Researcher: The target is an O-methyltransferase from the Terrabacteria group: MDELQGVQRPMHAERVSKCAAEYGFTASCDDLTGSFLRMLAANRRQSTILELGTGVGHSTAWLLDGMDQDSRLYSVEMDEQCSNIAREVLGDDPRLHLFAQDGGEYIEQHKSEQYDVIFADTWPGKFYLVEEVLGMVKPGGLYIIDDLNPQPNWPEDHEDKVSKLVSYLESREDFHLSKLNWSTGLILMTKKS

The starting binder is a nanobody, numbered sequentially: DVQLVESGGGLVQPGGSLRLSCAASGFTSSIIGMGWFRQAPGKEREFIGAIIFDEDPTFYAVSEKGRFTISRDNSKNTLYLQMNSLRPEDTAVYYCAADDFMSFLPGRLDYWGQGTLVTVSS

Predicted structure:
Amino acid sequence: MDELQGVQRPMHAERVSKCAAEYGFTASCDDLTGSFLRMLAANRRQSTILELGTGVGHSTAWLLDGMDQDSRLYSVEMDEQCSNIAREVLGDDPRLHLFAQDGGEYIEQHKSEQYDVIFADTWPGKFYLVEEVLGMVKPGGLYIIDDLNPQPNWPEDHEDKVSKLVSYLESREDFHLSKLNWSTGLILMTKKS
Amino acid sequence: DVQLVESGGGLVQPGGSLRLSCAASGFTSSIIGMGWFRQAPGKEREFIGAIIFDEDPTFYAVSEKGRFTISRDNSKNTLYLQMNSLRPEDTAVYYCAADDFMSFLPGRLDYWGQGTLVTVSS
């Protein structure tokens, strides 16, 4: 099965790729993960979504395309150049709140807040401060991470780091866990009611 | 065999500066960062800031941003806390910690130094 055949890329994801290329970035968009995130966003109404790691805005564009008008997306990116690219293309969407900020700092400042969906695409909330981020998930809410299957370009010791993360997540009795071989490897966690 | 030894504490006048050091040894692969905490008399231990080794980001508690700087000497495995514009309310025992930092909550951390006392008084 071709997982991308018949899947229409959002117009703004295309614009993000073009804008990133103009700034010398190799356009890289994981459309398998993006299309999955869009489907998850579309399956919820009036939701508050946190994205830790805007990058240049690829996954952000997919999330926005799935969200209804009453949903809000908070997206955090430490690299100011990447954040500025995302803002240039996506910043006119009133549902989007971009933070040019360290993800760990965001978590420490916002750890008492609750989100319907959290996508952790950077180290904070994925490899550290995981406990705090899981506490930021509403009952029935979703925590999502990607890039979990071994890749040839992984840094030394990265496999050990991923293994420890997976073991920690498996130990959480307050969440239902699913592991997917979709794209680069995903884990989905739903907080029990 | 994880060992953390704080030093550099002492008596300092309000408005003064002090630099704390934490010498570290015996880290396992599970330890990904180091941080500074403090405990004022009669209070709970609180987070000041941390460095995550591979990403080298530095995090600070909101109330301490701008006055305190955390840095690391990668050749000596030593963490530093530079404290400026010190106030009497900064009087506390300052602790170094090392952990996998799945949480920054003090009760979740396994490896602590013995602490170094900082007194800010005229």

Modeller: All structures and changes in binding here are computed, not measured.

Researcher: How do serine 30 to glycine and phenylalanine 59 to tyrosine in the binder alter the interaction?

Modeller: Predicted binding is about the same, so the starting design remains the parent. Position 30 grazes target Lys164 either way. Tyr59 in CDR2 gains a hydrogen bond to the backbone of target Gly104 but leaves Tyr128, and packing on target Glu108 is lost elsewhere. These changes may cancel out.

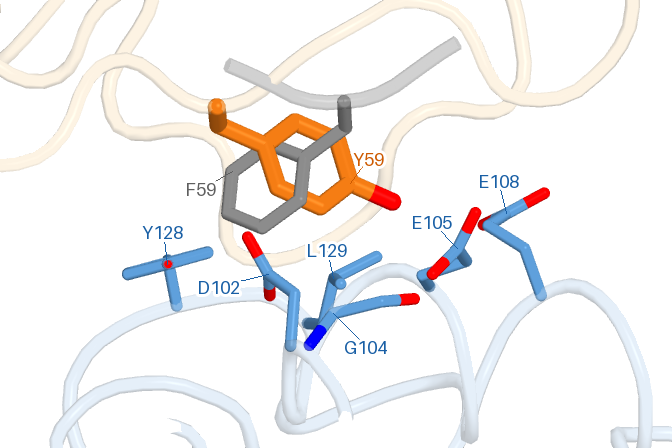
Phenylalanine 59 to tyrosine, old side chain gray and new orange, with target residues including Gly104 and Tyr128 in blue. Throughout, dashed lines are the polar contacts of just the one model drawn; the discussion ignores those that don't recur across predictions.

Researcher: Do isoleucine 32 to tyrosine and phenylalanine 59 to lysine weaken the interaction?

Modeller: Yes, severely in the prediction, with no reliable pose. Both original side chains rest against target Tyr128. A bulkier ring or a charge may suit that aromatic surface poorly, but their effects can't be separated.

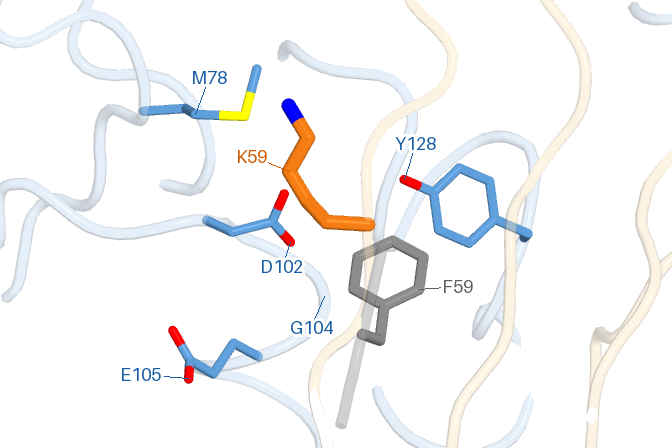
Phenylalanine 59 to lysine, overlaid on the parent's pose near target Asp102, Gly104 and Tyr128.

Researcher: With phenylalanine 101 to leucine, methionine 102 to leucine and arginine 108 to glycine, would the binder hold more firmly?

Modeller: No, it is expected to hold far less firmly, and its placement is uncertain. Glycine cannot keep the arginine's salt bridge to target Glu131, and branched leucine may not reproduce methionine's fit against target Val130 and Tyr168.

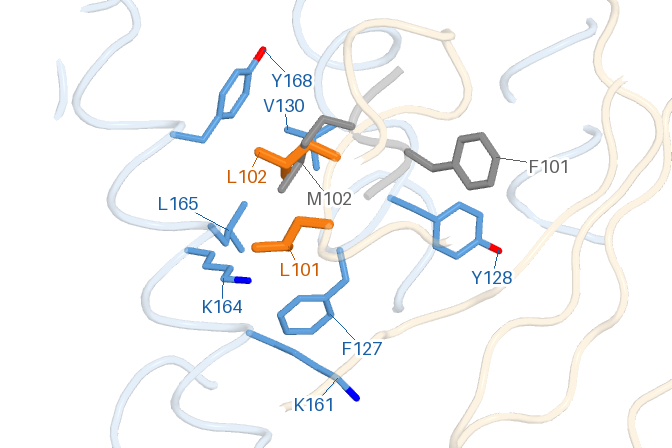
Methionine 102 to leucine and phenylalanine 101 to leucine, near target Val130 and Tyr168.

Researcher: Would aspartate 54 to glutamate and glutamate 55 to leucine hurt binding?

Modeller: No, they are predicted to help, and this design becomes the parent. Glu54 keeps the contact with target Trp123 and the salt bridge to Lys161, though it approaches the like charge of Asp157. Leu55 lies against both target Trp123 and Tyr128, where glutamate reached only Trp123. Placing a hydrophobic side chain on those rings plausibly explains the gain, although neither mutation appears alone.

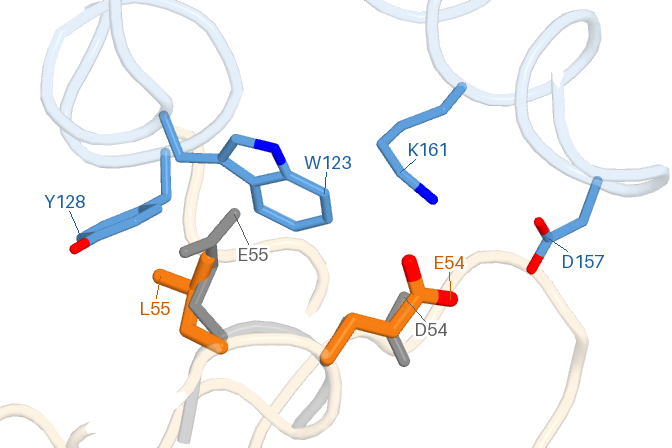
Aspartate 54 to glutamate and glutamate 55 to leucine, with target Trp123, Tyr128, Asp157 and Lys161.

Researcher: Do leucine 55 to glutamate, proline 57 to valine and phenylalanine 104 to threonine leave binding intact?

Modeller: No, modelled binding is badly impaired, and no dependable pose emerges. In the parent, Leu55 covers target Trp123 and Tyr128, Pro57 meets target Met78, and Phe104 touches target Tyr128 and Leu129. Restoring the charge at 55 may undo the earlier gain, but any of the three could contribute.

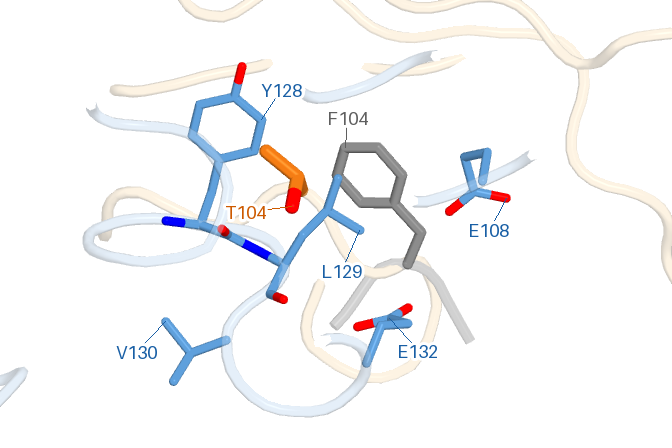
Phenylalanine 104 to threonine, overlaid on the parent's pose near target Tyr128, Leu129 and Glu132.

Researcher: True or false: serine 103 to glutamate with phenylalanine 104 to tyrosine changes binding very little.

Modeller: False; predicted binding deteriorates sharply. The parent's Ser103 sits against target Glu131 and hydrogen-bonds to Glu132, so another carboxylate there would probably be repelled. With no trustworthy pose, the tyrosine's part is unclear.

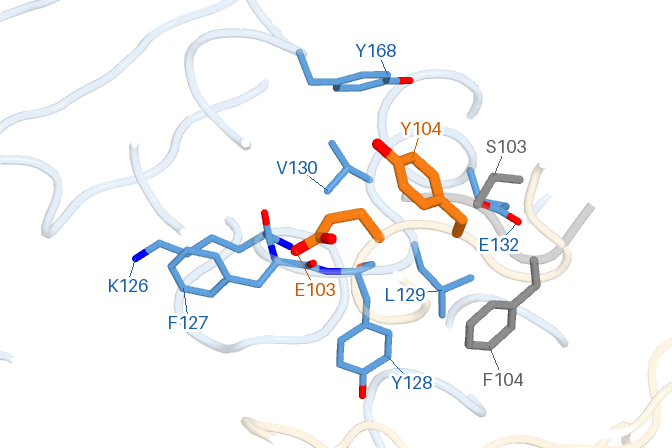
Phenylalanine 104 to tyrosine and serine 103 to glutamate, overlaid on the parent's pose near target Leu129 and Glu132.

Researcher: What do isoleucine 32 to methionine, phenylalanine 101 to tyrosine and leucine 105 to isoleucine do to the interaction?

Modeller: The computed interaction is greatly diminished, leaving no credible pose. In this parent, Ile32 and Leu105 only brush the target, while Phe101 bonds to target Leu129 through its backbone. Those contacts don't explain the loss.

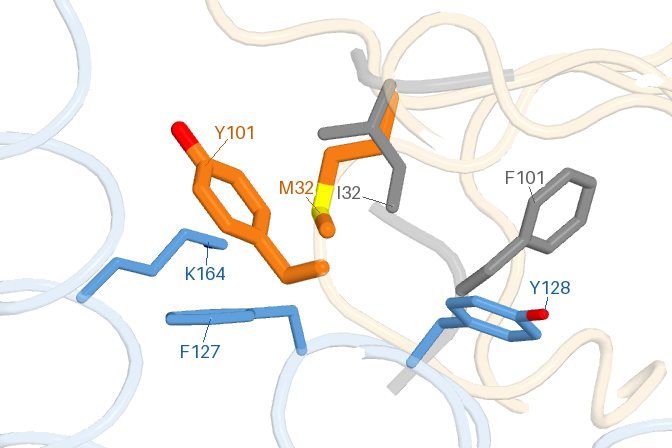
Phenylalanine 101 to tyrosine and isoleucine 32 to methionine, overlaid on the parent's pose near target Phe127, Tyr128 and Lys164.

Researcher: Do proline 57 to threonine, phenylalanine 104 to threonine and arginine 108 to lysine weaken the interaction?

Modeller: No, it is predicted to tighten greatly, and all three carry into the new parent. Thr57 trades proline's contact with target Met78 for a hydrogen bond to Asp102. Thr104 gives up the ring's packing, keeps the backbone bond to target Glu132, and adds hydrogen bonds to target Glu108 and Glu132. Binder Lys108 retains the salt bridge to target Glu131, and binder Phe59 now reaches target Leu129.

Small hydroxyl groups seem to suit these carboxylates, though no mutation is isolated. Thr104 also appeared in a design that fared badly, so the accompanying mutations matter.

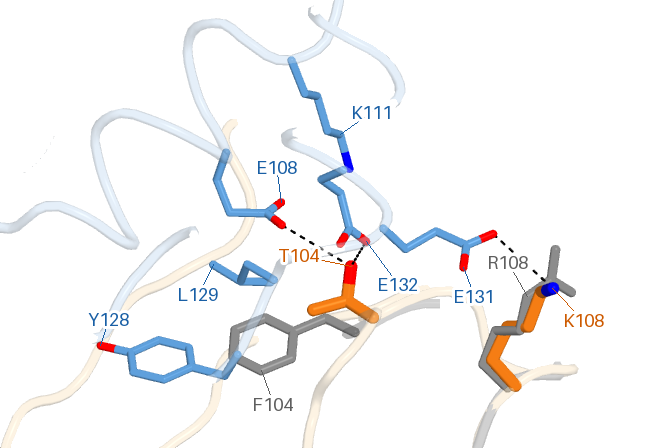
Phenylalanine 104 to threonine and arginine 108 to lysine, with target Glu108, Glu131 and Glu132.

Researcher: Would isoleucine 52 to valine, phenylalanine 101 to glutamine and serine 103 to histidine give a firmer hold?

Modeller: No, a much looser one is predicted, with the pose unresolved. Valine shortens a side chain that rests on target Trp123 and Tyr128, and histidine may be too large to copy serine's bond to target Glu132.

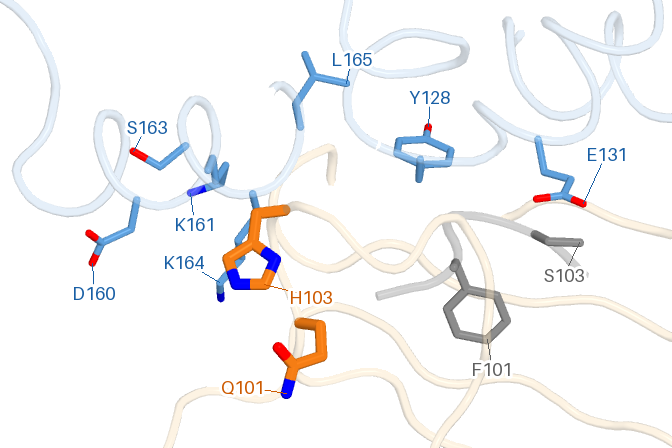
Serine 103 to histidine and phenylalanine 101 to glutamine, overlaid on the parent's pose near target Tyr128, Glu131 and Lys164.

Researcher: Would serine 30 to threonine, phenylalanine 101 to leucine and methionine 102 to phenylalanine hurt how the binder sticks?

Modeller: No, no real effect is expected, and the parent stays. Thr30 settles against target Lys164, and Leu101 keeps the backbone bond to target Leu129. Phe102 extends methionine's packing to target Phe127, Lys164 and Leu165. Further contacts form elsewhere, yet they bring no clear benefit.

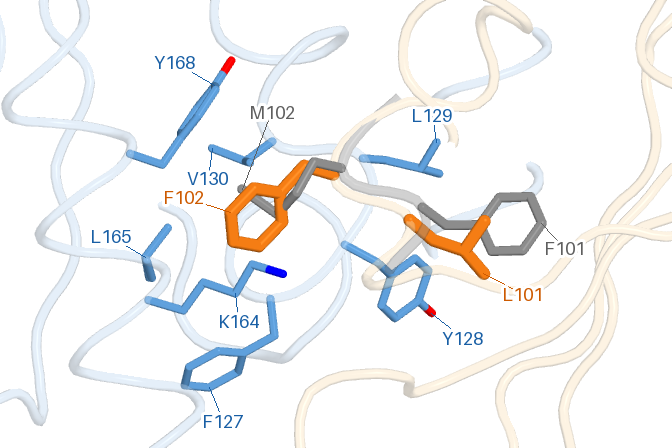
Methionine 102 to phenylalanine and phenylalanine 101 to leucine, with target Phe127, Leu165 and Tyr168.

Researcher: Do just phenylalanine 101 to leucine and methionine 102 to phenylalanine leave binding intact?

Modeller: Yes, predicted binding is essentially untouched, so neither is adopted. The two residues again pair their backbone with target Leu129, Val130 and Glu131. Such bonds need no particular side chain, which may be why position 101 can do without its ring.

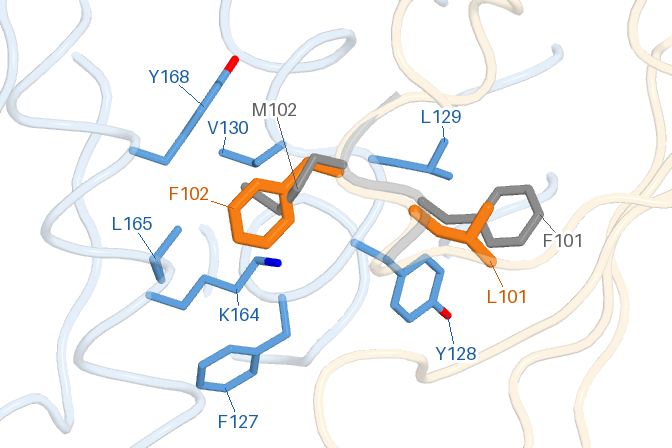
Methionine 102 to phenylalanine and phenylalanine 101 to leucine, beside target Leu129 and Val130.

Researcher: True or false: leucine 55 to valine, methionine 102 to leucine and serine 103 to lysine make little difference.

Modeller: False; computed binding falls steeply. The shorter Val55 loses target Trp123 and Tyr128. Leu102 bonds to the backbone of target Leu129 instead of Val130 and Glu131, and lacks methionine's packing. Lys103 loses the hydrogen bond to target Glu132 and forms no salt bridge, despite its complementary charge.

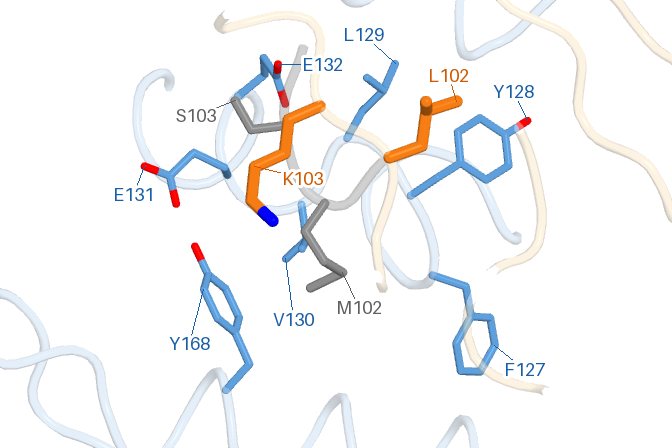
Methionine 102 to leucine and serine 103 to lysine, with target Val130, Glu131 and Glu132.

Researcher: How do serine 30 to threonine and methionine 102 to phenylalanine alter the interaction?

Modeller: They leave it about the same in the prediction, and the parent is kept. Thr30 meets target Lys164 and Phe102 again spreads across the patch around target Val130 and Tyr168, while binder Thr104 loses its bond to target Glu108. Methionine apparently fills that patch well enough.

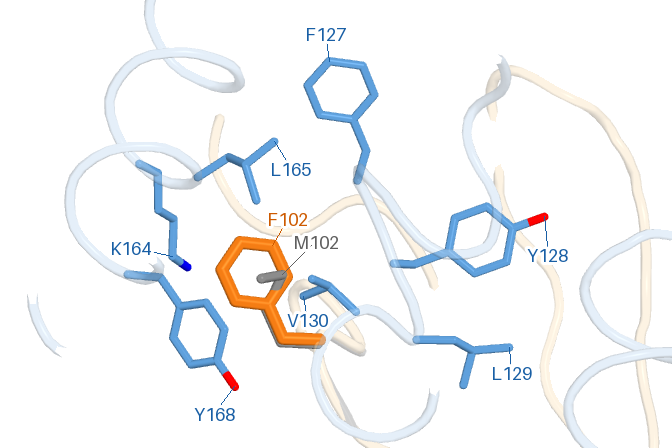
Methionine 102 to phenylalanine, with target Phe127, Val130, Leu165 and Tyr168.

Researcher: Do phenylalanine 59 to glutamine and lysine 108 to tyrosine weaken binding?

Modeller: Yes, the predicted loss is large. Phe59 spans target Gly104, Glu108, Tyr128 and Leu129, whereas glutamine keeps only Gly104. Binder Tyr108 replaces the salt bridge to target Glu131 with a hydrogen bond and packing. Losing the broad ring, the charge pair or both could be responsible.

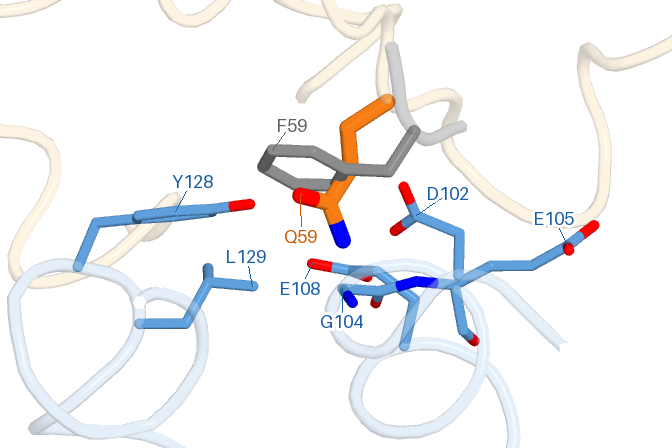
Phenylalanine 59 to glutamine, with target Gly104, Glu108, Tyr128 and Leu129.

Researcher: With isoleucine 32 to leucine, phenylalanine 101 to valine and serine 103 to glycine, would the grip be firmer?

Modeller: No, it is modelled as far weaker, without a convincing pose. Glycine removes the hydroxyl that bonds to target Glu132 and may loosen CDR3. Reshaping Ile32 could also disturb its contact with target Tyr128.

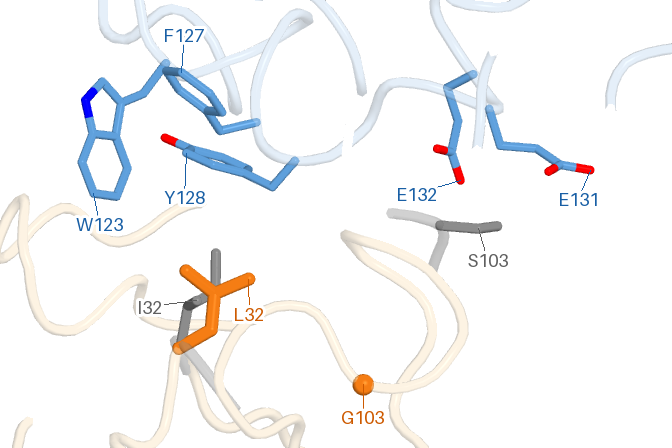
Serine 103 to glycine and isoleucine 32 to leucine, overlaid on the parent's pose near target Tyr128 and Glu132.

Researcher: Would leucine 55 to phenylalanine, aspartate 100 to arginine and serine 103 to glycine hurt?

Modeller: Yes, they are predicted to hurt a great deal. Phe55 keeps target Trp123 but loses Tyr128, Arg100 hardly reaches the target, and Gly103 lacks serine's hydrogen bond. The binder also shifts, and contacts made by its Ile52, Thr57 and Phe59 disappear, so the damage extends beyond the mutated sites.

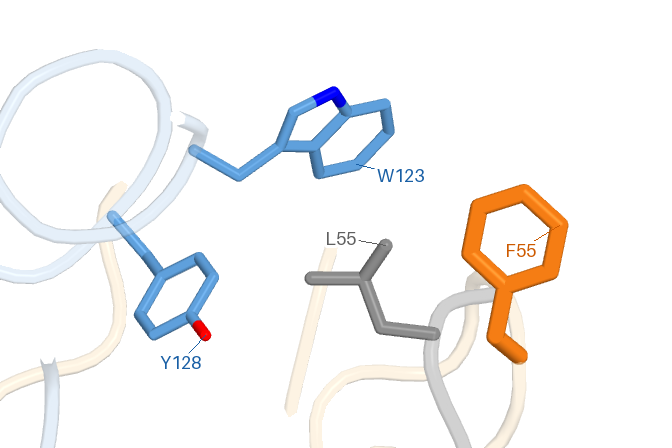
Leucine 55 to phenylalanine, with target Trp123 and Tyr128.

Researcher: Do isoleucine 52 to tryptophan, phenylalanine 59 to tyrosine and methionine 102 to tryptophan leave binding intact?

Modeller: No, predicted binding is heavily impaired. Trp52 exchanges target Trp123 for Leu129, Tyr59 leaves target Tyr128, and Trp102 loses the packing on target Val130 and Tyr168. Binder Glu54 also loses its salt bridge. Since Tyr59 was tolerated earlier, albeit in another parent, the bulky tryptophans are the likelier cause.

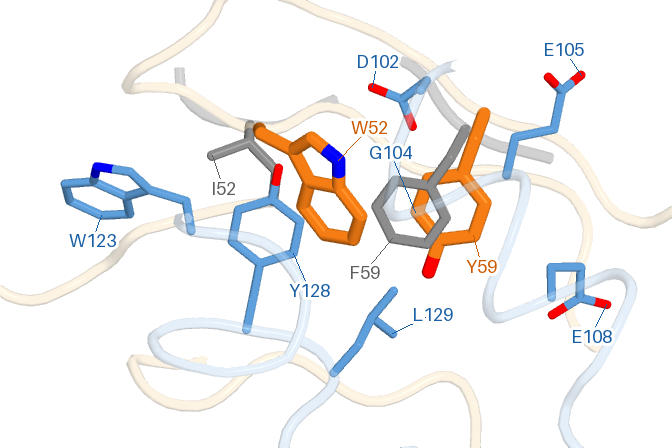
Phenylalanine 59 to tyrosine and isoleucine 52 to tryptophan, with target Trp123, Tyr128 and Leu129.

Researcher: Which design is best overall?

Modeller: The one combining aspartate 54 to glutamate, glutamate 55 to leucine, proline 57 to threonine, phenylalanine 104 to threonine and arginine 108 to lysine. It has a confidently modelled interface and is predicted to bind far better than the start: DVQLVESGGGLVQPGGSLRLSCAASGFTSSIIGMGWFRQAPGKEREFIGAIIFELDTTFYAVSEKGRFTISRDNSKNTLYLQMNSLRPEDTAVYYCAADDFMSTLPGKLDYWGQGTLVTVSS

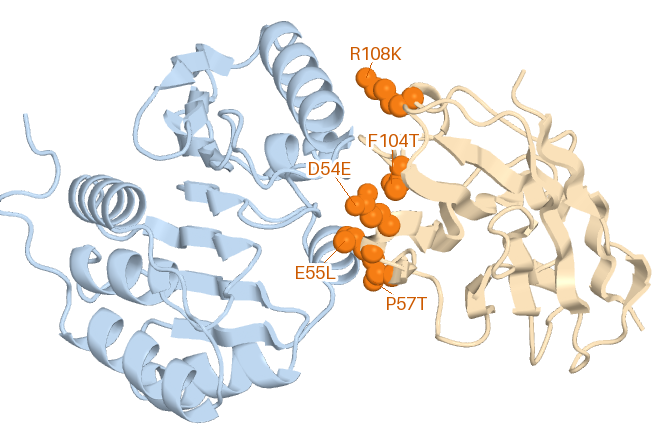
The whole final complex, target pale blue and binder pale orange, with side chains that differ from the start as orange spheres.

Researcher: What does this target want from a binder?

Modeller: The predictions favor hydrophobic cover for target Trp123 and Tyr128: medium aliphatic side chains at binder positions 52 and 55, supported by Ile32 and an aromatic ring at 59. In CDR3, they favor backbone pairing from 101 and 102 to target residues 129 to 131, with methionine or phenylalanine at 102.

Around that core, they favor small hydroxyl side chains at binder positions 57, 103 and 104 facing the target's carboxylates, an acid at 54 for target Lys161, and a positive charge at 108 for target Glu131.

They disfavor designs with lysine or glutamine at 59, valine or tryptophan at 52, valine or phenylalanine at 55, leucine or tryptophan at 102, or any of the replacements tried for Ile32 and Ser103. Those mutations always came with others, so each warning is an inference from combinations.